Reading a minibinder interface against a Micromonospora flavin reductase

The starting design is a 94-residue minibinder that rests its second and third helices against a mostly helical surface of its target, a flavin reductase from Micromonospora. The target sequence may represent just one domain of that protein. All structures and binding effects described here come from computer prediction, and none from a laboratory experiment.

Target: MSALVERLLSPPVNPGGRHQPARPSWDCQVCAGPWPCPAGRTELHGTFAGDKVGLSMHMGVVLHLAVHEISPDVDGQLFGRFVTWTR

Starting design: MIDKIIKIIKDLIEYAKKQFRKRKKILSKSKKKSKKRDKILEMLELYLEWVEEDADEVIKGKDPKKAKKFILYLKLFLQLMKIFFKYLLKLSKK

Folding the sequences together gives this model.
């Protein structure tokens, strides 16, 4: 785990949210589908409340964690899953 | 002090753009095309564009704490770019 990730991210990966990812699968503990789930995305938007840069930075850091734990990117969709929806 | 931090952000952005072009050029030497490779590359190009926009916002905001945090994020972004380009090269070699 990179020291940069430790400095930029503190547990939990969905701060203030109920919809947290299980690790190492990164499936939502509540919805059982891929995290961030729709509800998790809503929670994150609320937590970062118009701080688009902050949200995107946060999710980029989370992607850095996930890329080391999720099996080879079968669909090439990890960027879209973690980051694109923050825009 | 904020001027120093802003310069570091600008230097890191230029470095990231240079590295992106260099790695893209290496990737273009492969004849093998893949829907998956092309989509990942498109998403990386979009991500870099957003990082540049975010850097501009951070620079305009002139908040030293936020700007220092963004420097750390840029360093992490560079690592992430390397990871995805390594994967793109594996897809091209098959």
């Amino acid at each position: 785990m990179s020291a940069l990730v430790e400095r930029l991210l503190s547990p939990p990966v969905n701060p203030g949210g109920r919809h947290q990812p299980a690790r190492p699968s990164w499936d939502c503990q509540v919805c059982a589908g891929p995290w961030p789930c729709p509800a998790g995305r809503t929670e994150l938007h609320g937590t970062f409340a118009g701080d688009k840069v902050g949200l995107s930075m946060h999710m980029g850091v989370v992607l850095h964690l996930a890329v080391h734990e999720i099996s080879p990117d079968v669909d090439g969709q990890l960027f879209g899953r973690f980051v694109t929806w923050t825009r | 002090m904020i001027d120093k931090i802003i310069k570091i952000i600008k230097d890191l952005i230029e470095y990231a753009k240079k590295q992106f072009r260099k790695r893209k050029k290496i990737l273009s030497k492969s004849k093998k095309k893949s829907k998956k490779r092309d989509k990942i590359l498109e998403m990386l190009e979009l991500y870099l564009e957003w990082v540049e926009e975010d850097a501009d916002e951070v620079i305009k905001g002139k908040d030293p704490k936020k700007a220092k945090k963004f420097i750390l994020y840029l360093k992490l972004f560079l690592q992430l770019m390397k990871i995805f380009f390594k994967y793109l090269l594996k897809l091209s070699k098959k």

On the binder's second helix, Met43, Tyr47 and Trp50 gather around the target's Phe79, while Glu53 and Asp54 form salt bridges with the target's Arg87. The third helix runs from Lys66, paired with the target's Asp51, to Tyr87, beside the target's Asp73. In between, it lays largely nonpolar side chains along the target's Val53 to Val67 stretch and against Leu4, Val5 and Leu8. Each candidate is made from the running best, initially this design, and compared with it.

What does I83F do? The binder's Ile83, on the third helix, packs against the target's Val67.

Prediction: Affinity is essentially unchanged, and the starting design stays. Phe83 keeps Val67 and also reaches the target's His68 and Pro72, while binder Leu76 picks up target Leu8. Touching more residues does not by itself bring a predicted gain.

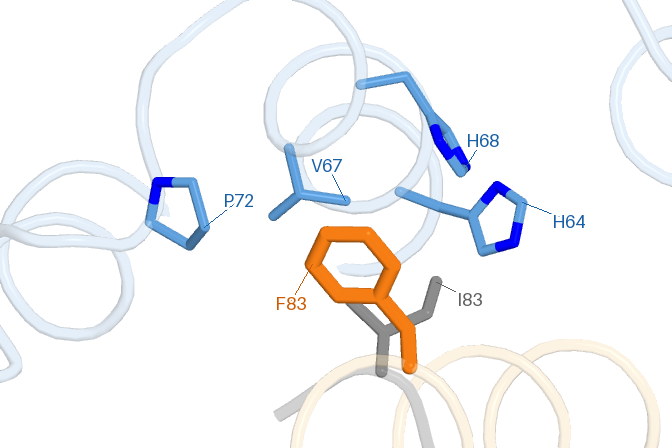
I83F is shown near the target's His64, Val67, His68 and Pro72, with the old side chain gray, the new one orange and target residues blue. Each close-up shows one of several predicted models, with close polar atoms joined by dashes; the text counts only contacts that most of the models share.

How does M43F + L76W fare? Binder Met43 lies against target Phe79, and binder Leu76 sits among the target's Leu4, Val5, Val61 and His64.

Prediction: The candidate is expected to be a much weaker binder and is dropped. It has no reliable modelled placement on the target, so new contacts cannot be read. Two bulky rings may crowd the interface, though either alone could be responsible.

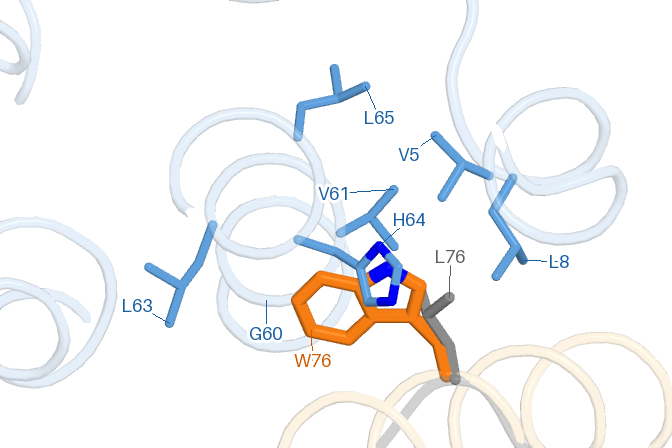
L76W, overlaid on the earlier design's pose, is shown with target residues including Val5, Leu8, Val61 and His64.

What about L76A, which shortens that same leucine where it meets the target's Leu4, Val5, Val61 and His64?

Prediction: Computed affinity holds about level, and Leu76 is retained. Ala76 only grazes the target's Leu4, Leu8 and Val61, and binder Gln79 loses its hydrogen bond to target His64. However, binder Tyr73 now meets target Val61, and binder Phe84 meets target Val67, so neighbouring side chains may compensate.

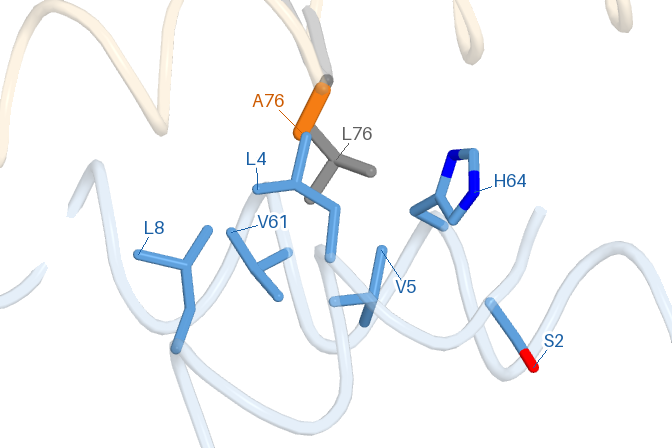
L76A is shown with target residues including Leu4, Val5, Leu8, Val61 and His64.

Where does K39L + M43V lead? Both positions are on the binder's second helix, where Lys39 has no lasting target contact and Met43 touches the target's Phe79.

Prediction: Predicted affinity decreases, and neither substitution is kept. The complex is too uncertain to interpret. Short, branched valine may fall short of the ring that methionine reaches, but the lost charge at position 39 could also matter.

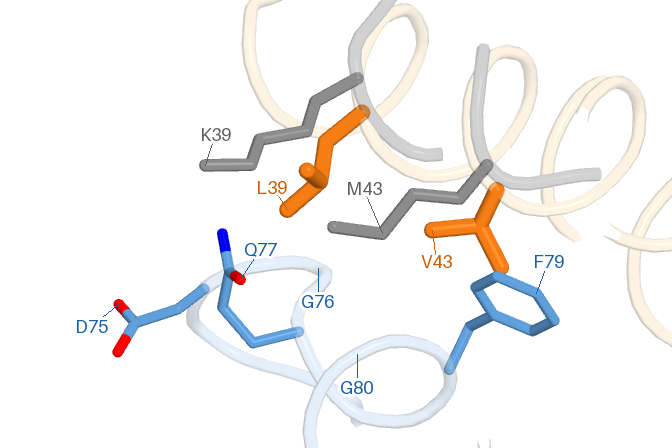
K39L + M43V, overlaid on the earlier design's pose, is shown near target residues including Asp75, Gly76 and Phe79.

What follows from W50L + D54L? Binder Trp50 covers the target's Phe79, Thr84 and Arg87, while binder Asp54 touches target Val53 and forms a salt bridge with Arg87.

Prediction: The result is a predicted loss, with no dependable binding pose, and the pair is discarded. Leucine supplies neither a broad aromatic face nor a negative charge, so the target's Arg87 probably loses favorable partners.

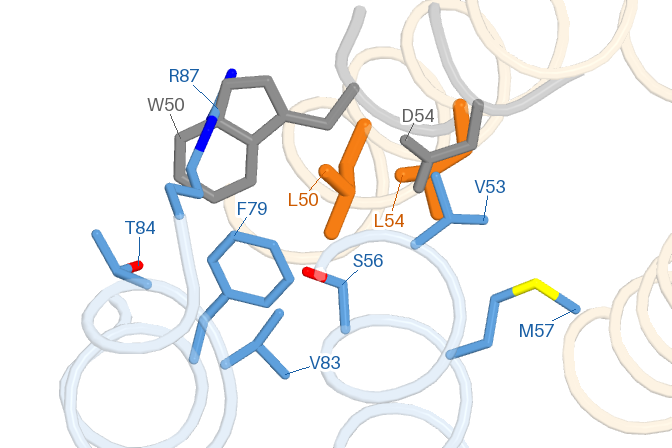
W50L + D54L is shown with target residues including Val53, Phe79, Thr84 and Arg87.

How does the design respond to E57N + Y87A? Glu57, on the binder's second helix, leans on target Val53, and Tyr87, on the third, leans on target Asp73.

Prediction: A weaker binder is expected, so the running best stands. No clear docking arrangement emerges. Shortening both side chains may remove packing at opposite ends of the interface, but their separate effects are unknown.

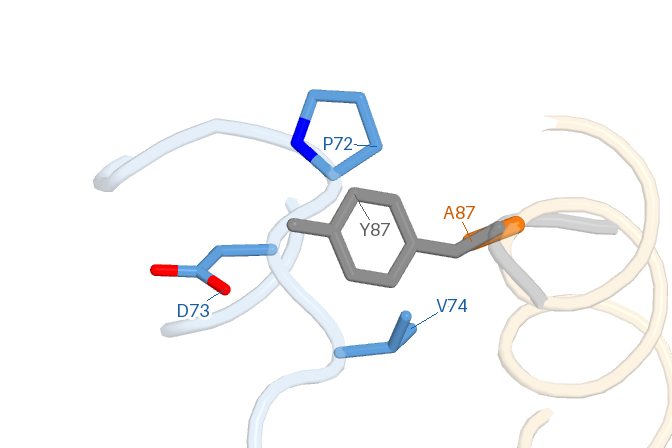
Y87A is shown beside the target's Pro72, Asp73 and Val74.

What happens with Q79L + I83T? Binder Gln79 hydrogen-bonds to the target's His64, and binder Ile83 packs on Val67 a helical turn away.

Prediction: Modelled affinity falls, the pose is uncertain, and both substitutions are left behind. Leucine cannot make that hydrogen bond, although the bond also disappears with L76A at little predicted cost. Placing a small, polar threonine against the target's Val67 is another possible cause.

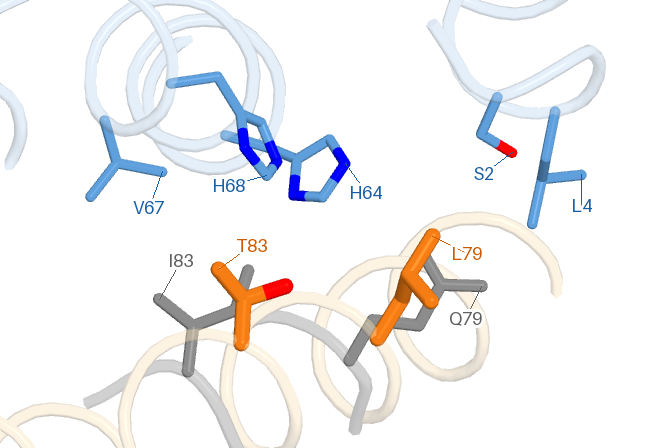
Q79L + I83T is shown with the target's Ser2, Leu4, His64, Val67 and His68.

What is the effect of F70V? The binder's Phe70, on the third helix, contacts the target's Val53 and Met57.

Prediction: This single substitution brings a large predicted loss and is rejected. The binder no longer settles into a trustworthy pose. Valine is still nonpolar, which suggests that this patch depends on the reach or flat shape of the ring.

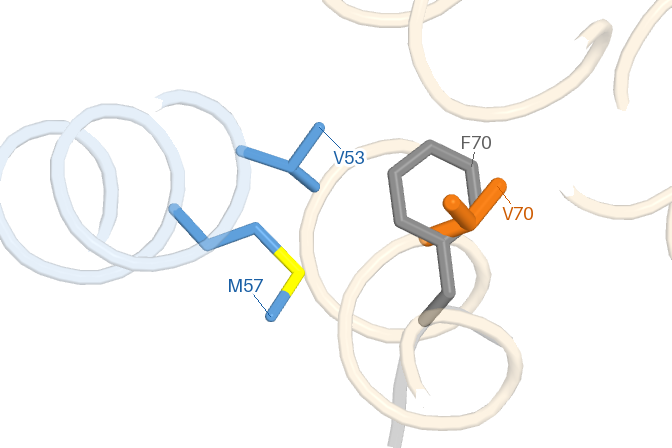
F70V, overlaid on the earlier design's pose, is shown with the target's Val53 and Met57.

And Y73F, one turn along? Binder Tyr73 also packs against target Met57, and the substitution removes only its hydroxyl.

Prediction: Predicted affinity increases greatly, and this candidate becomes the running best. Phe73 stays on Met57, binder Lys69 joins it there, and binder Leu76 gains target Leu8. A hydroxyl is costly to bury without a hydrogen-bond partner, so removing it plausibly lets this nonpolar region fit together better.

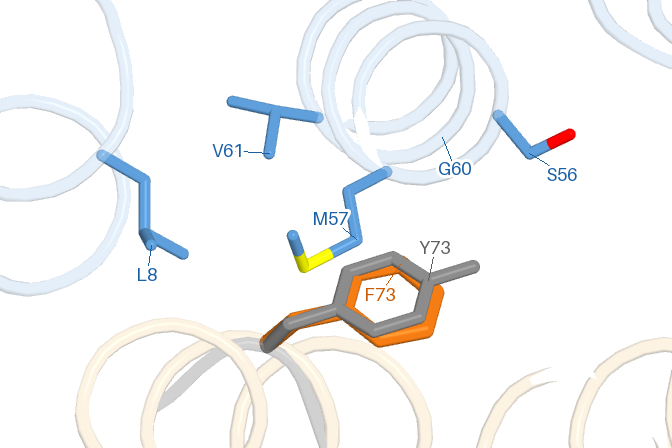
Y73F is shown with the target's Leu8, Ser56, Met57, Gly60 and Val61.

With Phe73 in place, how does F70L + L76F compare? Binder Phe70 rests on target Val53 and Met57, and binder Leu76 on target Leu4, Val5, Leu8, Val61 and His64.

Prediction: Far weaker binding is expected, and the running best is unchanged. There is no credible pose to inspect. Losing the ring at position 70 echoes F70V, and added bulk at 76 echoes L76W, but this pair cannot separate the two.

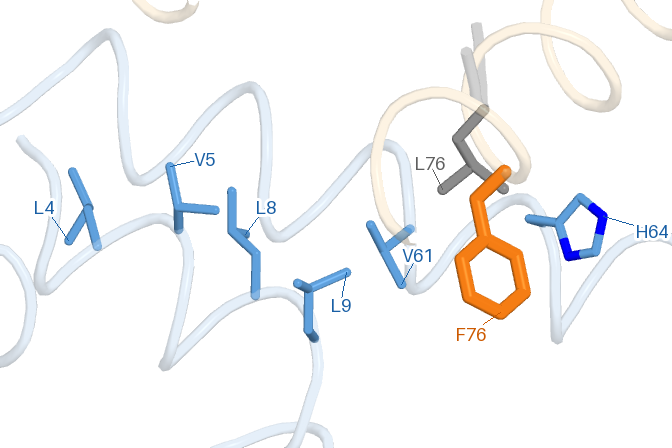
L76F is shown with target residues including Leu4, Val5, Leu8, Val61 and His64.

What comes of V58I + F73Y? Val58, on the binder's second helix, just brushes target Val53, while binder Phe73 sits on target Met57.

Prediction: Computed affinity drops sharply, so Val58 and Phe73 remain. Ile58 packs on Val53 and Tyr73 touches the target's Met57 and Gly60, but a backbone hydrogen bond between binder Trp50 and target Arg87 is lost. Given the isolated Y73F result, the restored hydroxyl is the likelier cause, though Ile58 may contribute.

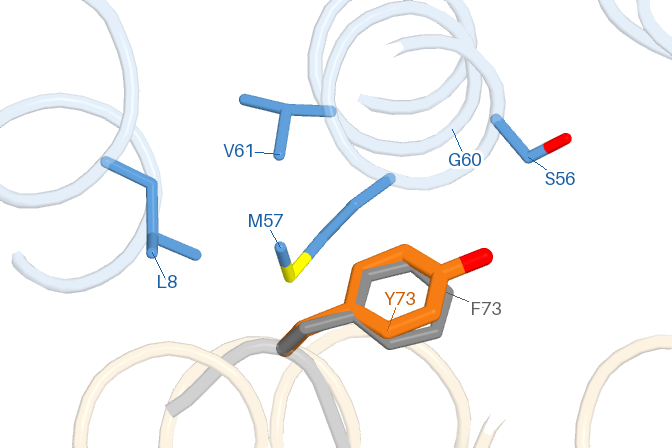
F73Y is shown with the target's Leu8, Ser56, Met57, Gly60 and Val61.

What does F84H change? In the running best, the third helix's Phe84 packs against the target's Val67 and Val74.

Prediction: A large loss is predicted, with no well-defined placement on the target, and Phe84 stays. Histidine keeps a ring but is smaller and polar, probably a poor match for valines that offer its nitrogens no side-chain partner.

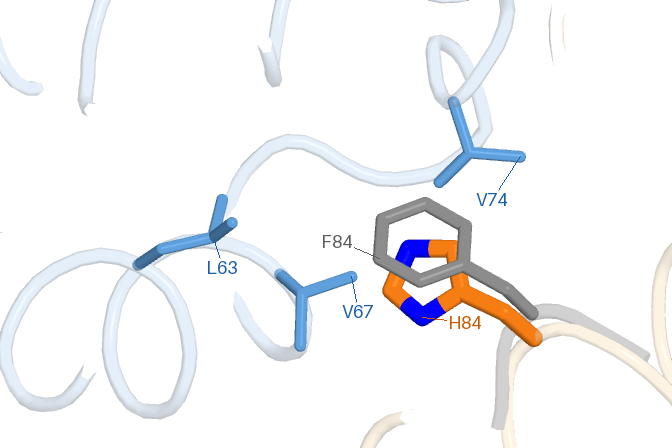
F84H, overlaid on the earlier design's pose, is shown with the target's Leu63, Val67 and Val74.

How about K93A? Lys93 lies in the binder's C-terminal tail and has no persistent contact with the target.

Prediction: Expected affinity barely moves, and the substitution is not adopted. Ala93 makes no steady contact either, consistent with a position outside the interface.

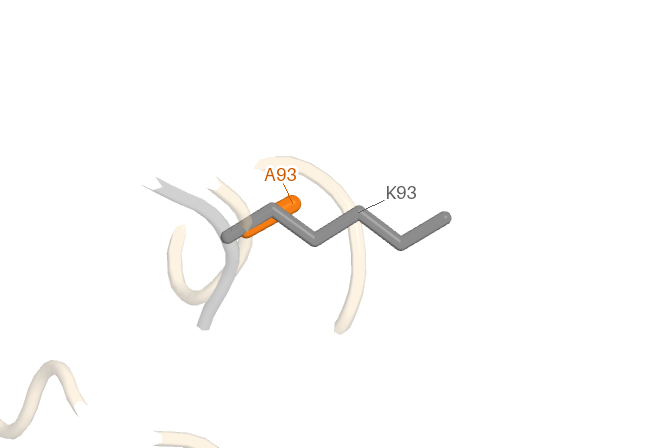
K93A is shown with no target residue close enough to draw.

What does L80F + I83F bring? On the binder's third helix, Leu80 touches target Leu63 and His64, and Ile83 touches target Val67.

Prediction: The candidate is expected to be a stronger binder and takes over as the running best. Phe80 packs on target Leu63, and Phe83 on Val67 and His68. On the second helix, Met43 gains target Gly76, Leu46 gains target Phe79, and Trp50 hydrogen-bonds to target Ser56. Meanwhile, binder Leu76 loses target Leu8, and binder Gln79 loses its bond to His64. The rings may reseat both helices. Since I83F alone is neutral in the starting design, Phe80 or the combination may be what counts.

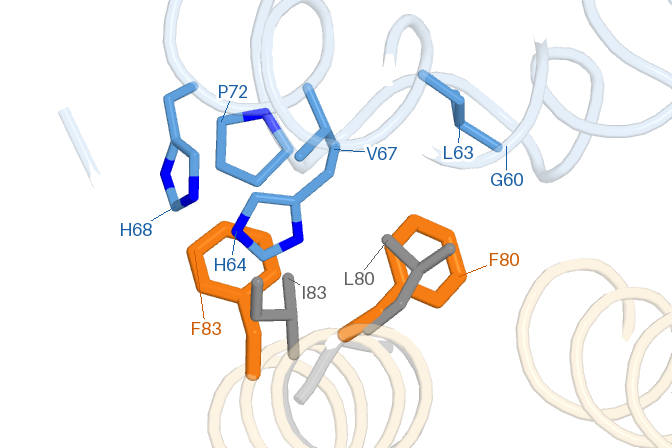
L80F + I83F is shown with target residues including Leu63, His64, Val67 and His68.

How does Q79E + Y87R play out? Binder Gln79 now only skims the target's Ser2, Leu4 and His64, while binder Tyr87 rests on target Pro72.

Prediction: There is a predicted gain, and both substitutions enter the running best. Binder Glu79 hydrogen-bonds to target Ser2, and binder Arg87 packs against target Asp75 and forms a salt bridge with it. Each charged side chain finds a suitable polar partner, so either or both may help.

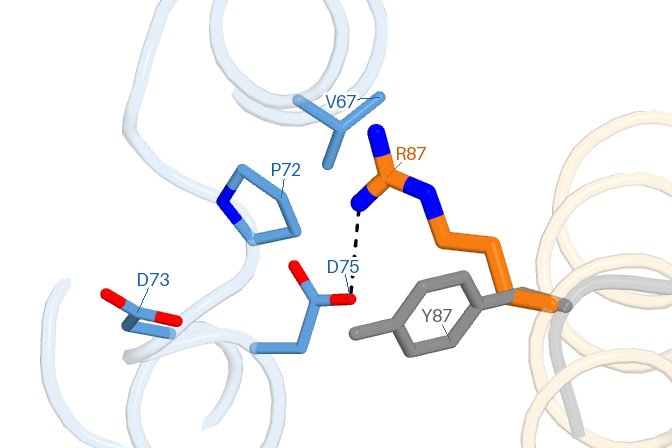
Y87R is shown with the target's Val67, Pro72, Asp73 and Asp75.

What results from Y47F + L76F? Binder Tyr47 contacts the target's Phe79 and Val83, and binder Leu76 contacts the target's Leu4, Val5, Val61 and His64.

Prediction: Predicted affinity decreases steeply, and the pair is set aside. Phe47 keeps only Phe79, while Phe76 trades Leu4 and Val5 for target Gly60. Binder Arg87 gains target Pro72 and a hydrogen bond to the Val67 backbone. However, binder Asp54 loses its bond to target Ser56, and binder Lys69 and Leu72 lose target Leu8 and Arg7, respectively. The ring at 76 may push away the target's N-terminal helix, though Y47F could share responsibility.

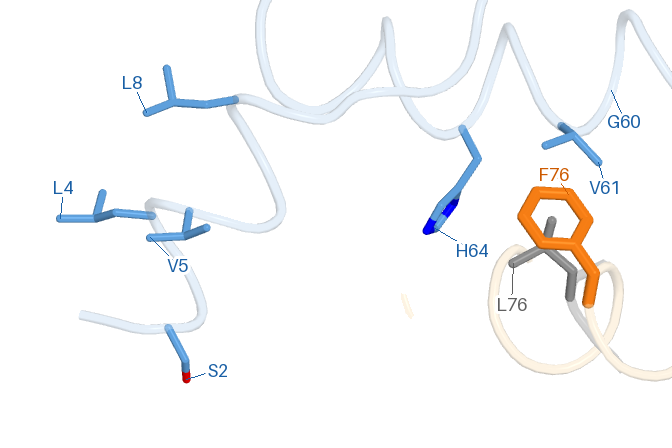
L76F is shown with target residues including Leu4, Val5, Gly60, Val61 and His64.

The best design overall carries Y73F + Q79E + L80F + I83F + Y87R, all on the third helix. It has a confidently modelled interface and is expected to be a much stronger binder than the start.

Final design: MIDKIIKIIKDLIEYAKKQFRKRKKILSKSKKKSKKRDKILEMLELYLEWVEEDADEVIKGKDPKKAKKFILFLKLFLEFMKFFFKRLLKLSKK

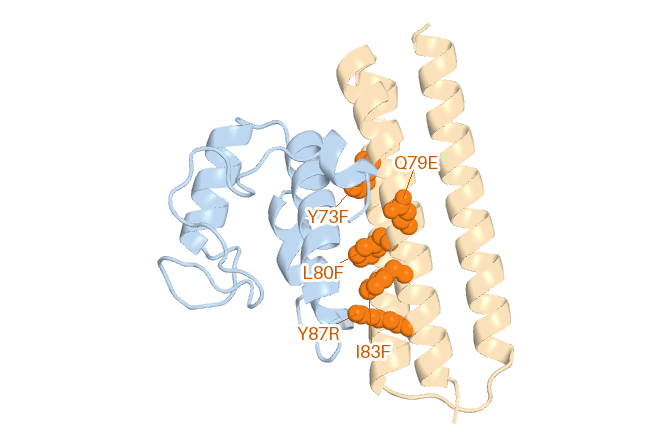
The whole final complex is shown with the target pale blue, the binder pale orange and side chains that differ from the start as orange spheres.

For this target, the predictions favor a row of phenylalanines along the binder's third helix. The clearest evidence is for Phe70 over target Val53 and Met57, Phe73 over Met57, and Phe84 by Val67. Phe80 and Phe83, facing target Leu63, Val67 and His68, are favored as a pair. So are binder Glu79 and Arg87, which meet target Ser2 and Asp75.

On the second helix, the predictions support keeping Met43, Tyr47 and Trp50 around target Phe79, with acidic Asp54 beside target Arg87, although these are tested only in paired substitutions. They argue against shrinking binder position 70, a hydroxyl at 73 and a polar ring at 84. At binder position 76, leucine or alanine is tolerated, while every candidate with an aromatic ring there, always alongside another substitution, shows a large predicted loss.